Student: How does a binder grip a site made of exposed hydrophobic side chains on strands, a few charges, and a proline- and glycine-containing loop that offers much of its polarity as bare backbone? The target is a ubiquitin-like domain-containing protein from Oryzias, and the binder is a 72-residue minibinder.

Target: MVAQGDVVVPLRPSGIIHRPVVQVKVKSYDGLELPVDLAESEDDMKRLTLQQLKEKIERLPGNPAQMTTETTLTYGGKRLDSNSKTLGEYGLKPKALIQMVVTVHGG

Starting binder: SSPAEERRIRNVSHRFIRKAYSASEYETFDYIDRMSRSDLRLLLKRMERDPNMRKGKFLNYYLYVKFRLGIQ

Predicted starting complex, target first:
Amino acid sequence: MVAQGDVVVPLRPSGIIHRPVVQVKVKSYDGLELPVDLAESEDDMKRLTLQQLKEKIERLPGNPAQMTTETTLTYGGKRLDSNSKTLGEYGLKPKALIQMVVTVHGG
Amino acid sequence: SSPAEERRIRNVSHRFIRKAYSASEYETFDYIDRMSRSDLRLLLKRMERDPNMRKGKFLNYYLYVKFRLGIQ
């Protein structure tokens, strides 16, 4: 492997920095589960909108689906279908498993 | 591509993606070094389909896969 160049690891700050990350998991329709970092606190996570969640999922490396009108998210068997509602209004909790579902158009 | 080839692409890609999210960068480069050329070609097909795998923290993995295959 070719060296990636010199990397200098910065000294740890003199204080302890607490940086919690609230995650959920997204399961794609091809079976891959990917972690999604949402916020630094549960309160901040609850204030995110569904649209913001979709944007985070869309940028996730390895996610096979683009967030389109053909793709919906479900949680607890229920569709998440109002982009302006918050994750708190949907009752999402840390470590939730969110599923991606593709709508099949008739043929 | 055939259904059998798509299954192989998916299987190789899922193993790599799980490794990349769970392991250090160094360990992930070691994983790429252990992949067969056949598996690397399948992984590359997946990476070419996903712009998110060709930027950010995955960019160096993508460039290294191409390097292993002799592709610019």

Tutor: It has to cover the greasy surfaces while giving buried polar groups hydrogen-bond partners. Every structure and binding verdict here comes from computation, with no experiment behind it. At the start, the binder's first helix lays H14, I17, R18 and Y21 along the target's D30, L32, L34 and P35. Binder residues R46, D50, N52, M53 and F58 gather around the target's stretch from E58 to G62, while Y26 and F29 touch the target's M1.

Student: The first mutant has A to G at position 23 and F to W at position 58. How does it fare?

Tutor: It gives a predicted gain. Position 23, in a binder loop, has no steady target contact with either residue. Position 58, in helix 4, rests against the target's P61 before and after, and the binder shifts its placement. The larger indole may cover the proline better, or glycine may relax the loop, but the effects cannot be separated. This becomes the baseline, the design that receives further edits.

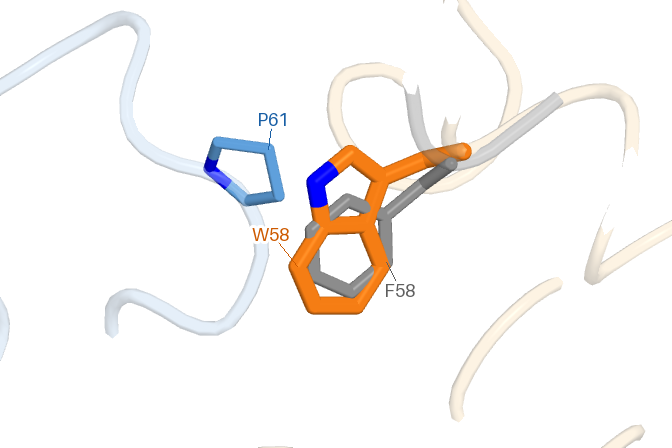
F to W at position 58 beside the target's P61, with the old side chain gray, the new one orange and target residues blue. Each close-up shows one of several predicted models, with close polar atoms joined by dashes; the text follows the consensus of the predictions, so the two can differ.

Student: What about K to L at position 19 with I to L at position 71?

Tutor: Predicted binding is stronger, and both edits join the baseline. Neither position, in helix 1 and the tail respectively, holds a steady target contact before or after. The binder resettles, its N52 gaining a hydrogen bond to the backbone of target L60 and its M53 leaving target G62. Any benefit seems indirect, and neither edit can be singled out.

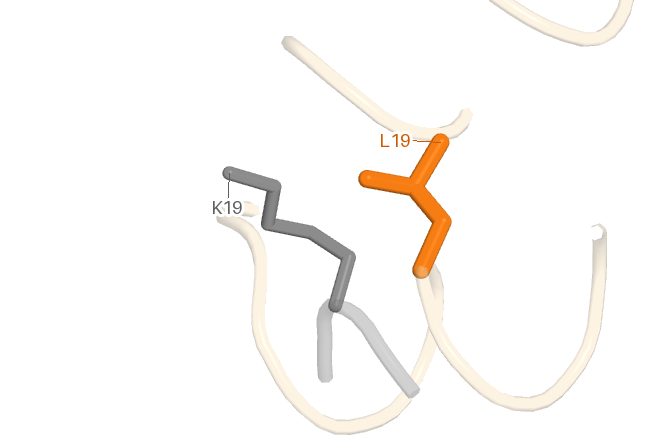
K to L at position 19, with no target residue near enough to draw.

Student: And Y to F at position 21 with W to I at position 58?

Tutor: The predicted loss is large. In the baseline, Y21 lies against the target's L34 and P35 and hydrogen-bonds to the backbone of P61, the residue that W58 touches. The mutant cannot be placed reliably on the target, so there are no new contacts to read. Removing a hydroxyl and a broad ring together may leave that proline poorly held.

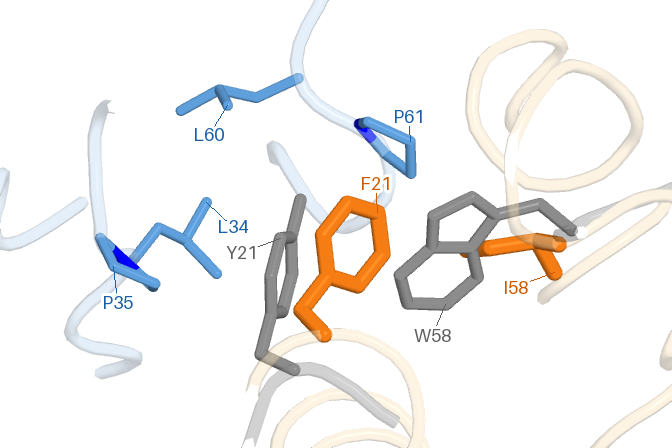
Y to F at position 21 and W to I at position 58, with target L34, P35, L60 and P61.

Student: What does Y to F at position 21 do alone?

Tutor: It is predicted to be strongly deleterious. In a shifted pose, phenylalanine still meets the target's L34 and P35 and also touches L60 and P61, but the hydrogen bond to the P61 backbone is gone. Since the two side chains differ only by a hydroxyl, I infer that hydrophobic contact cannot replace that bond.

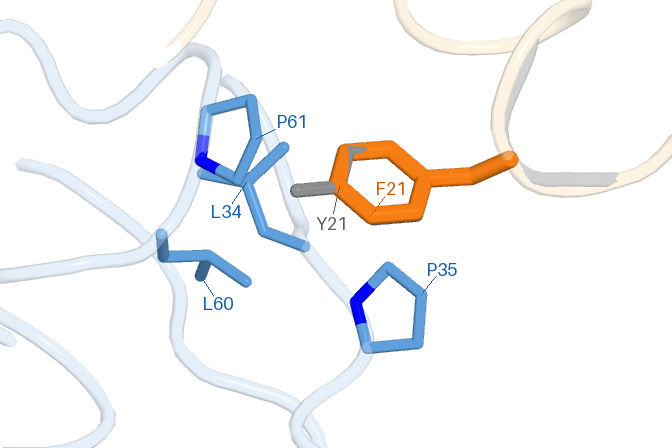
Y to F at position 21, among the target's L34, P35, L60 and P61.

Student: How about R to S at position 46?

Tutor: That mutant is expected to be a much weaker binder. From helix 3, R46 hydrogen-bonds to the backbone of target G62. Serine makes no steady contact, and the binder moves. It can donate a hydrogen bond too, but is probably too short to deliver one here.

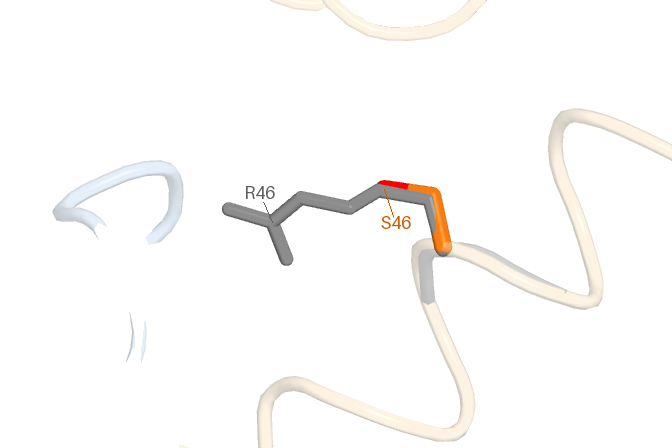
R to S at position 46, with no target residue close enough to show.

Student: Suppose we take R to Y at position 46 and D to N at position 50.

Tutor: Predicted binding is far weaker. Both R46 and the binder's loop residue D50 normally hydrogen-bond to the backbone of target G62, and with both replaced, no trustworthy arrangement emerges. The new side chains can form hydrogen bonds, but perhaps without the right geometry or charge. We cannot assign D50 its share.

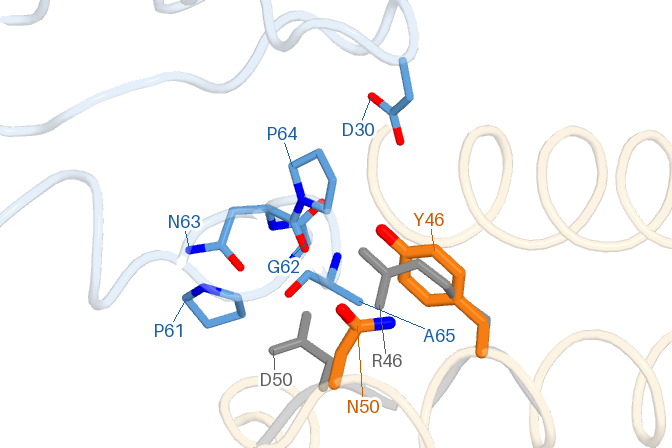
R to Y at position 46 and D to N at position 50, with target D30 and P61 through A65.

Student: What happens with R to I at position 10 and R to T at position 46?

Tutor: The pair is predicted to be harmful. R10, in helix 1, only grazes the target's D30, and isoleucine has no steady contact. Threonine at 46 gives up the bond to target G62, and the pose changes. That resembles the serine result, although this pair cannot tell us what each edit contributes.

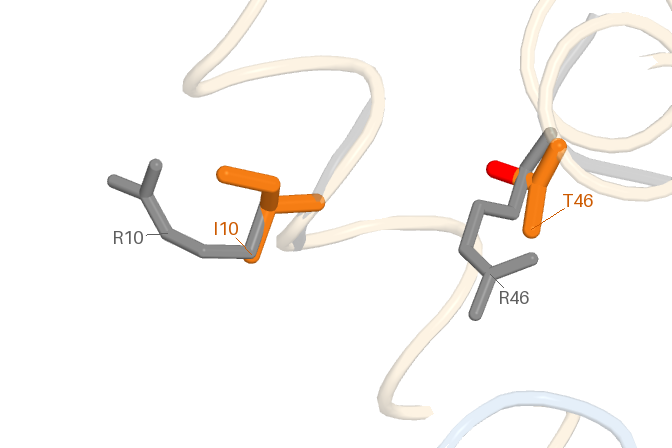
R to T at position 46 and R to I at position 10, with no target residue in drawing range.

Student: And R to I at position 10 by itself?

Tutor: This edit is predicted to be helpful and enters the baseline. The faint contact with target D30 disappears and nothing replaces it, so the contacts do not explain the gain. It does point to threonine at 46 as the harmful half of the previous pair.

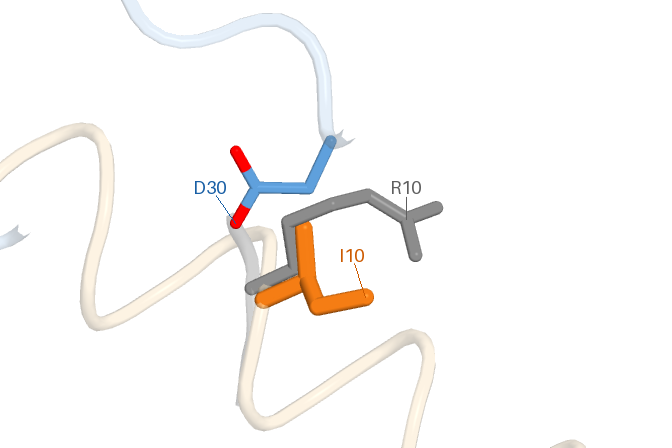
R to I at position 10, near the target's D30.

Student: How do R to K at position 46 and N to D at position 52 turn out?

Tutor: They bring a large predicted loss. Lysine keeps the positive charge but merely brushes target G62. N52, in a binder loop, hydrogen-bonds to the backbones of target E58 and L60 and nestles against R59, L60 and P61, whereas aspartate retains only the P61 contact. It lacks the amide NH2, so it cannot donate to backbone carbonyls. As the binder shifts, its R18 gains a salt bridge to target D30, but its H14 and I17 come off target L32. Either edit could be responsible.

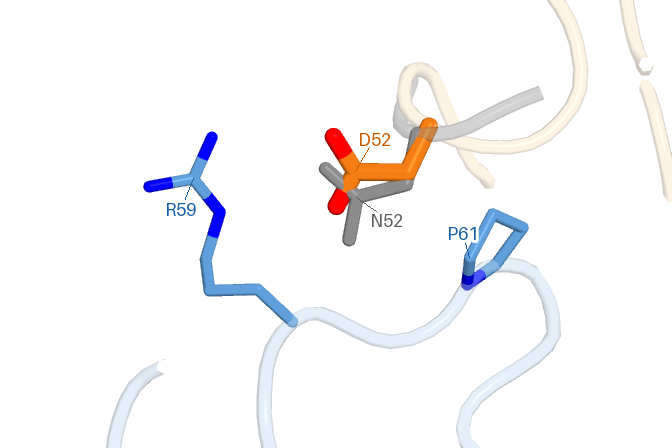
N to D at position 52, beside the target's R59 and P61.

Student: What of Y to V at position 21 with R to T at position 46?

Tutor: Expect a far weaker binder. Valine still touches the target's L34 and P35, but loses both the contact and the hydrogen bond with P61, and threonine again fails to engage G62. The binder moves, bringing its I17 onto target L34 and P61 and taking its N52 off P61. Those new hydrophobic contacts apparently cannot make up for the lost backbone bonds.

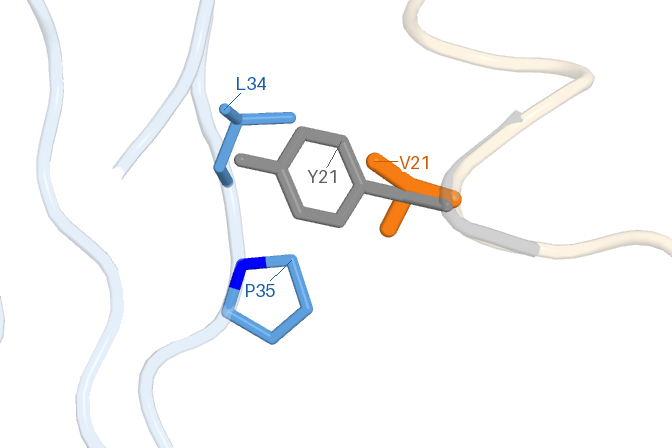
Y to V at position 21, with the target's L34 and P35.

Student: What does H to L at position 14 give?

Tutor: It is predicted to be very harmful. H14, in helix 1, both hydrogen-bonds to target D30 and lies against D30 and L32. Leucine keeps only the L32 contact. This spot seems to need a side chain that can serve a carboxylate and a hydrophobic neighbor at once.

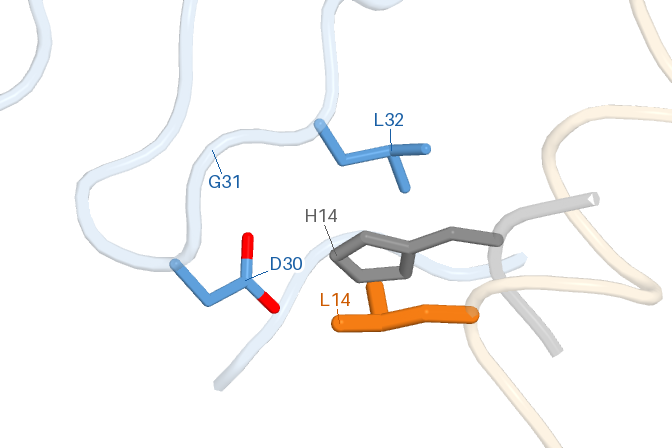
H to L at position 14, with target D30, G31 and L32.

Student: And H to E at position 14 with W to Y at position 58?

Tutor: Predicted binding is much weaker, and the placement on the target is too uncertain to interpret. Glutamate would put a negative charge where histidine bonds to target D30, so repulsion is plausible. Tyrosine also changes the ring that covers target P61, and its part remains unknown.

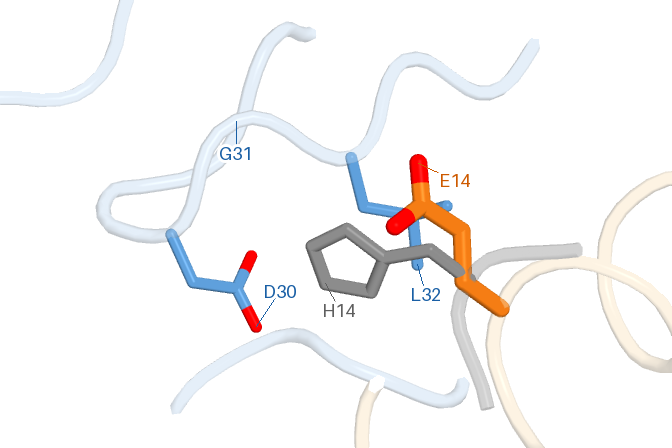
H to E at position 14, shown with the target's D30, G31 and L32.

Student: How about Y to F at position 21 with M to R at position 53?

Tutor: The result is a heavy predicted loss, with no dependable pose. Y21's hydrogen bond to the target's P61 backbone becomes impossible, and M53, a binder loop residue resting on that proline, becomes charged. Phenylalanine alone already carries a large predicted cost, so we learn little about arginine at 53.

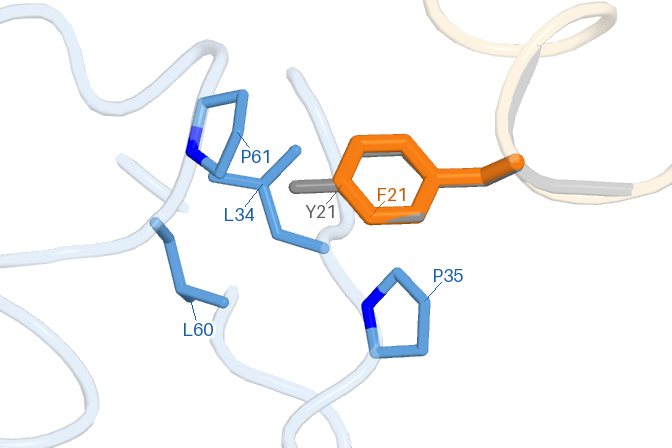
Y to F at position 21, shown against target L34, P35, L60 and P61.

Student: What about H to I at position 14 and I to V at position 17?

Tutor: Together they are predicted to be severely deleterious. Isoleucine touches target D30 without a hydrogen bond and loses L32, while valine keeps I17's contacts with target L32 and G62. The binder's R46 and M53 now press against G62, but its N52 loses the bond to target L60. The missing bond to D30 fits the leucine result, though valine may contribute.

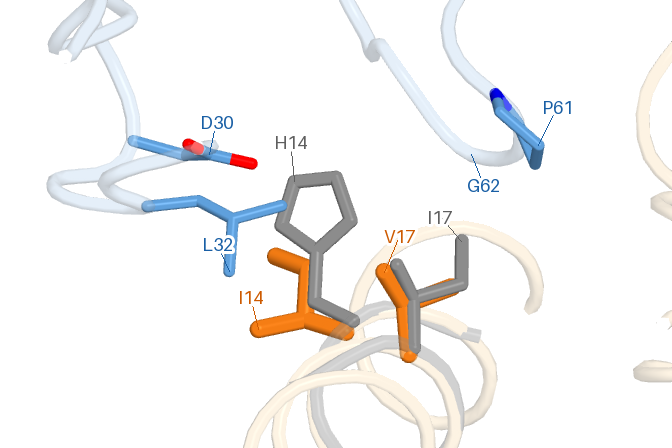
I to V at position 17 and H to I at position 14, with target D30, L32, P61 and G62.

Student: How does N to Y at position 52 compare?

Tutor: There is a predicted loss. Tyrosine keeps contact with the target's R59 and P61 and reaches Q66, but leaves L60 and forms neither of the backbone bonds to E58 and L60. A compact amide seems to fit this turn better than a large ring.

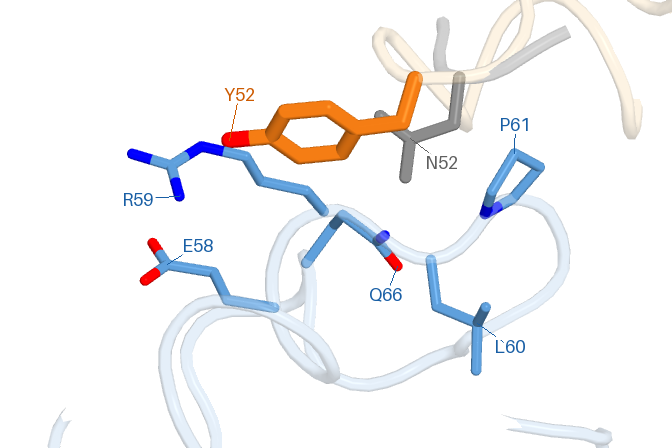
N to Y at position 52, with target E58 through P61 and Q66.

Student: And R to Y at position 18 with R to E at position 46?

Tutor: This is expected to be a much weaker binder. Tyrosine touches target L32 just as R18 does, but glutamate has no steady contact and, when charged, cannot donate a hydrogen bond to G62. In the altered pose, binder I17 trades target L32 for P64, H14 loses its close fit against D30, and N52 loses its bond to E58. The pattern at 46 makes glutamate the likelier cause, without clearing tyrosine.

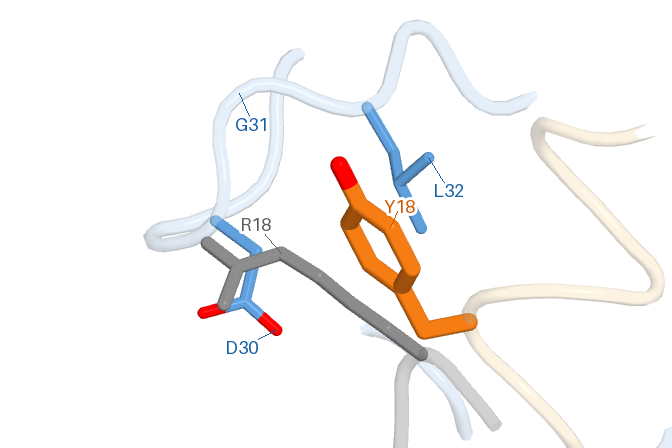
R to Y at position 18, near target D30, G31 and L32.

Student: What comes of M to F at position 53 and W to F at position 58?

Tutor: Predicted binding is far weaker. Both phenylalanines still touch target P61, and F53 adds G62, so the contacts offer no clear explanation. A rigid ring may fit worse than flexible methionine, or the smaller ring at 58 may cover less of the proline.

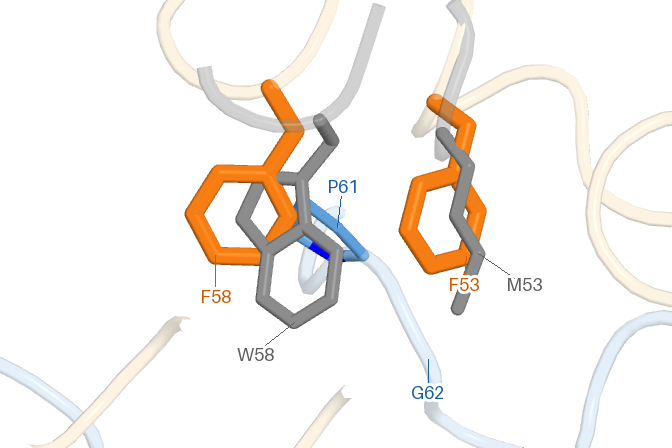
M to F at position 53 and W to F at position 58, beside target P61 and G62.

Student: Which design comes out best overall?

Tutor: The baseline reached with R to I at position 10. It also carries K to L at position 19, A to G at position 23, F to W at position 58 and I to L at position 71. Its predicted binding is far stronger than the starting design's, and its modelled interface is confident.

Final binder: SSPAEERRIINVSHRFIRLAYSGSEYETFDYIDRMSRSDLRLLLKRMERDPNMRKGKWLNYYLYVKFRLGLQ

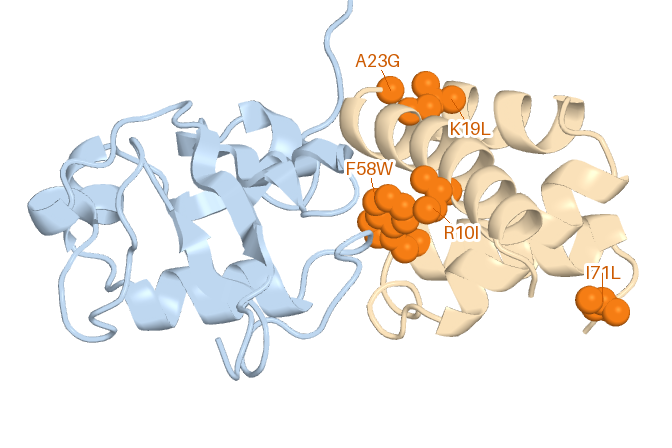
The whole final complex, with the target pale blue, the binder pale orange and side chains that differ from the start as orange spheres.

Student: So what does this target want from a binder?

Tutor: The predictions favor well-placed hydrogen bonds surrounded by hydrophobic contact. Single edits support the binder's H14 for target D30, the hydroxyl-bearing ring of Y21 for the P61 backbone, the long donor R46 for the G62 backbone, and the small amide of N52 for the E58 and L60 backbones. Around them, binder I17 and R18 cover target L32, D50 bonds to G62, and M53 and W58 enclose P61, although no edit isolates these residues.

The predicted gains leave that polar network in place and mostly involve positions with little or no target contact. The predictions argue against purely hydrophobic side chains at 14 or 21, a bulky ring at 52, and shortening the arginine at 46, even when the replacement still touches the target or remains polar.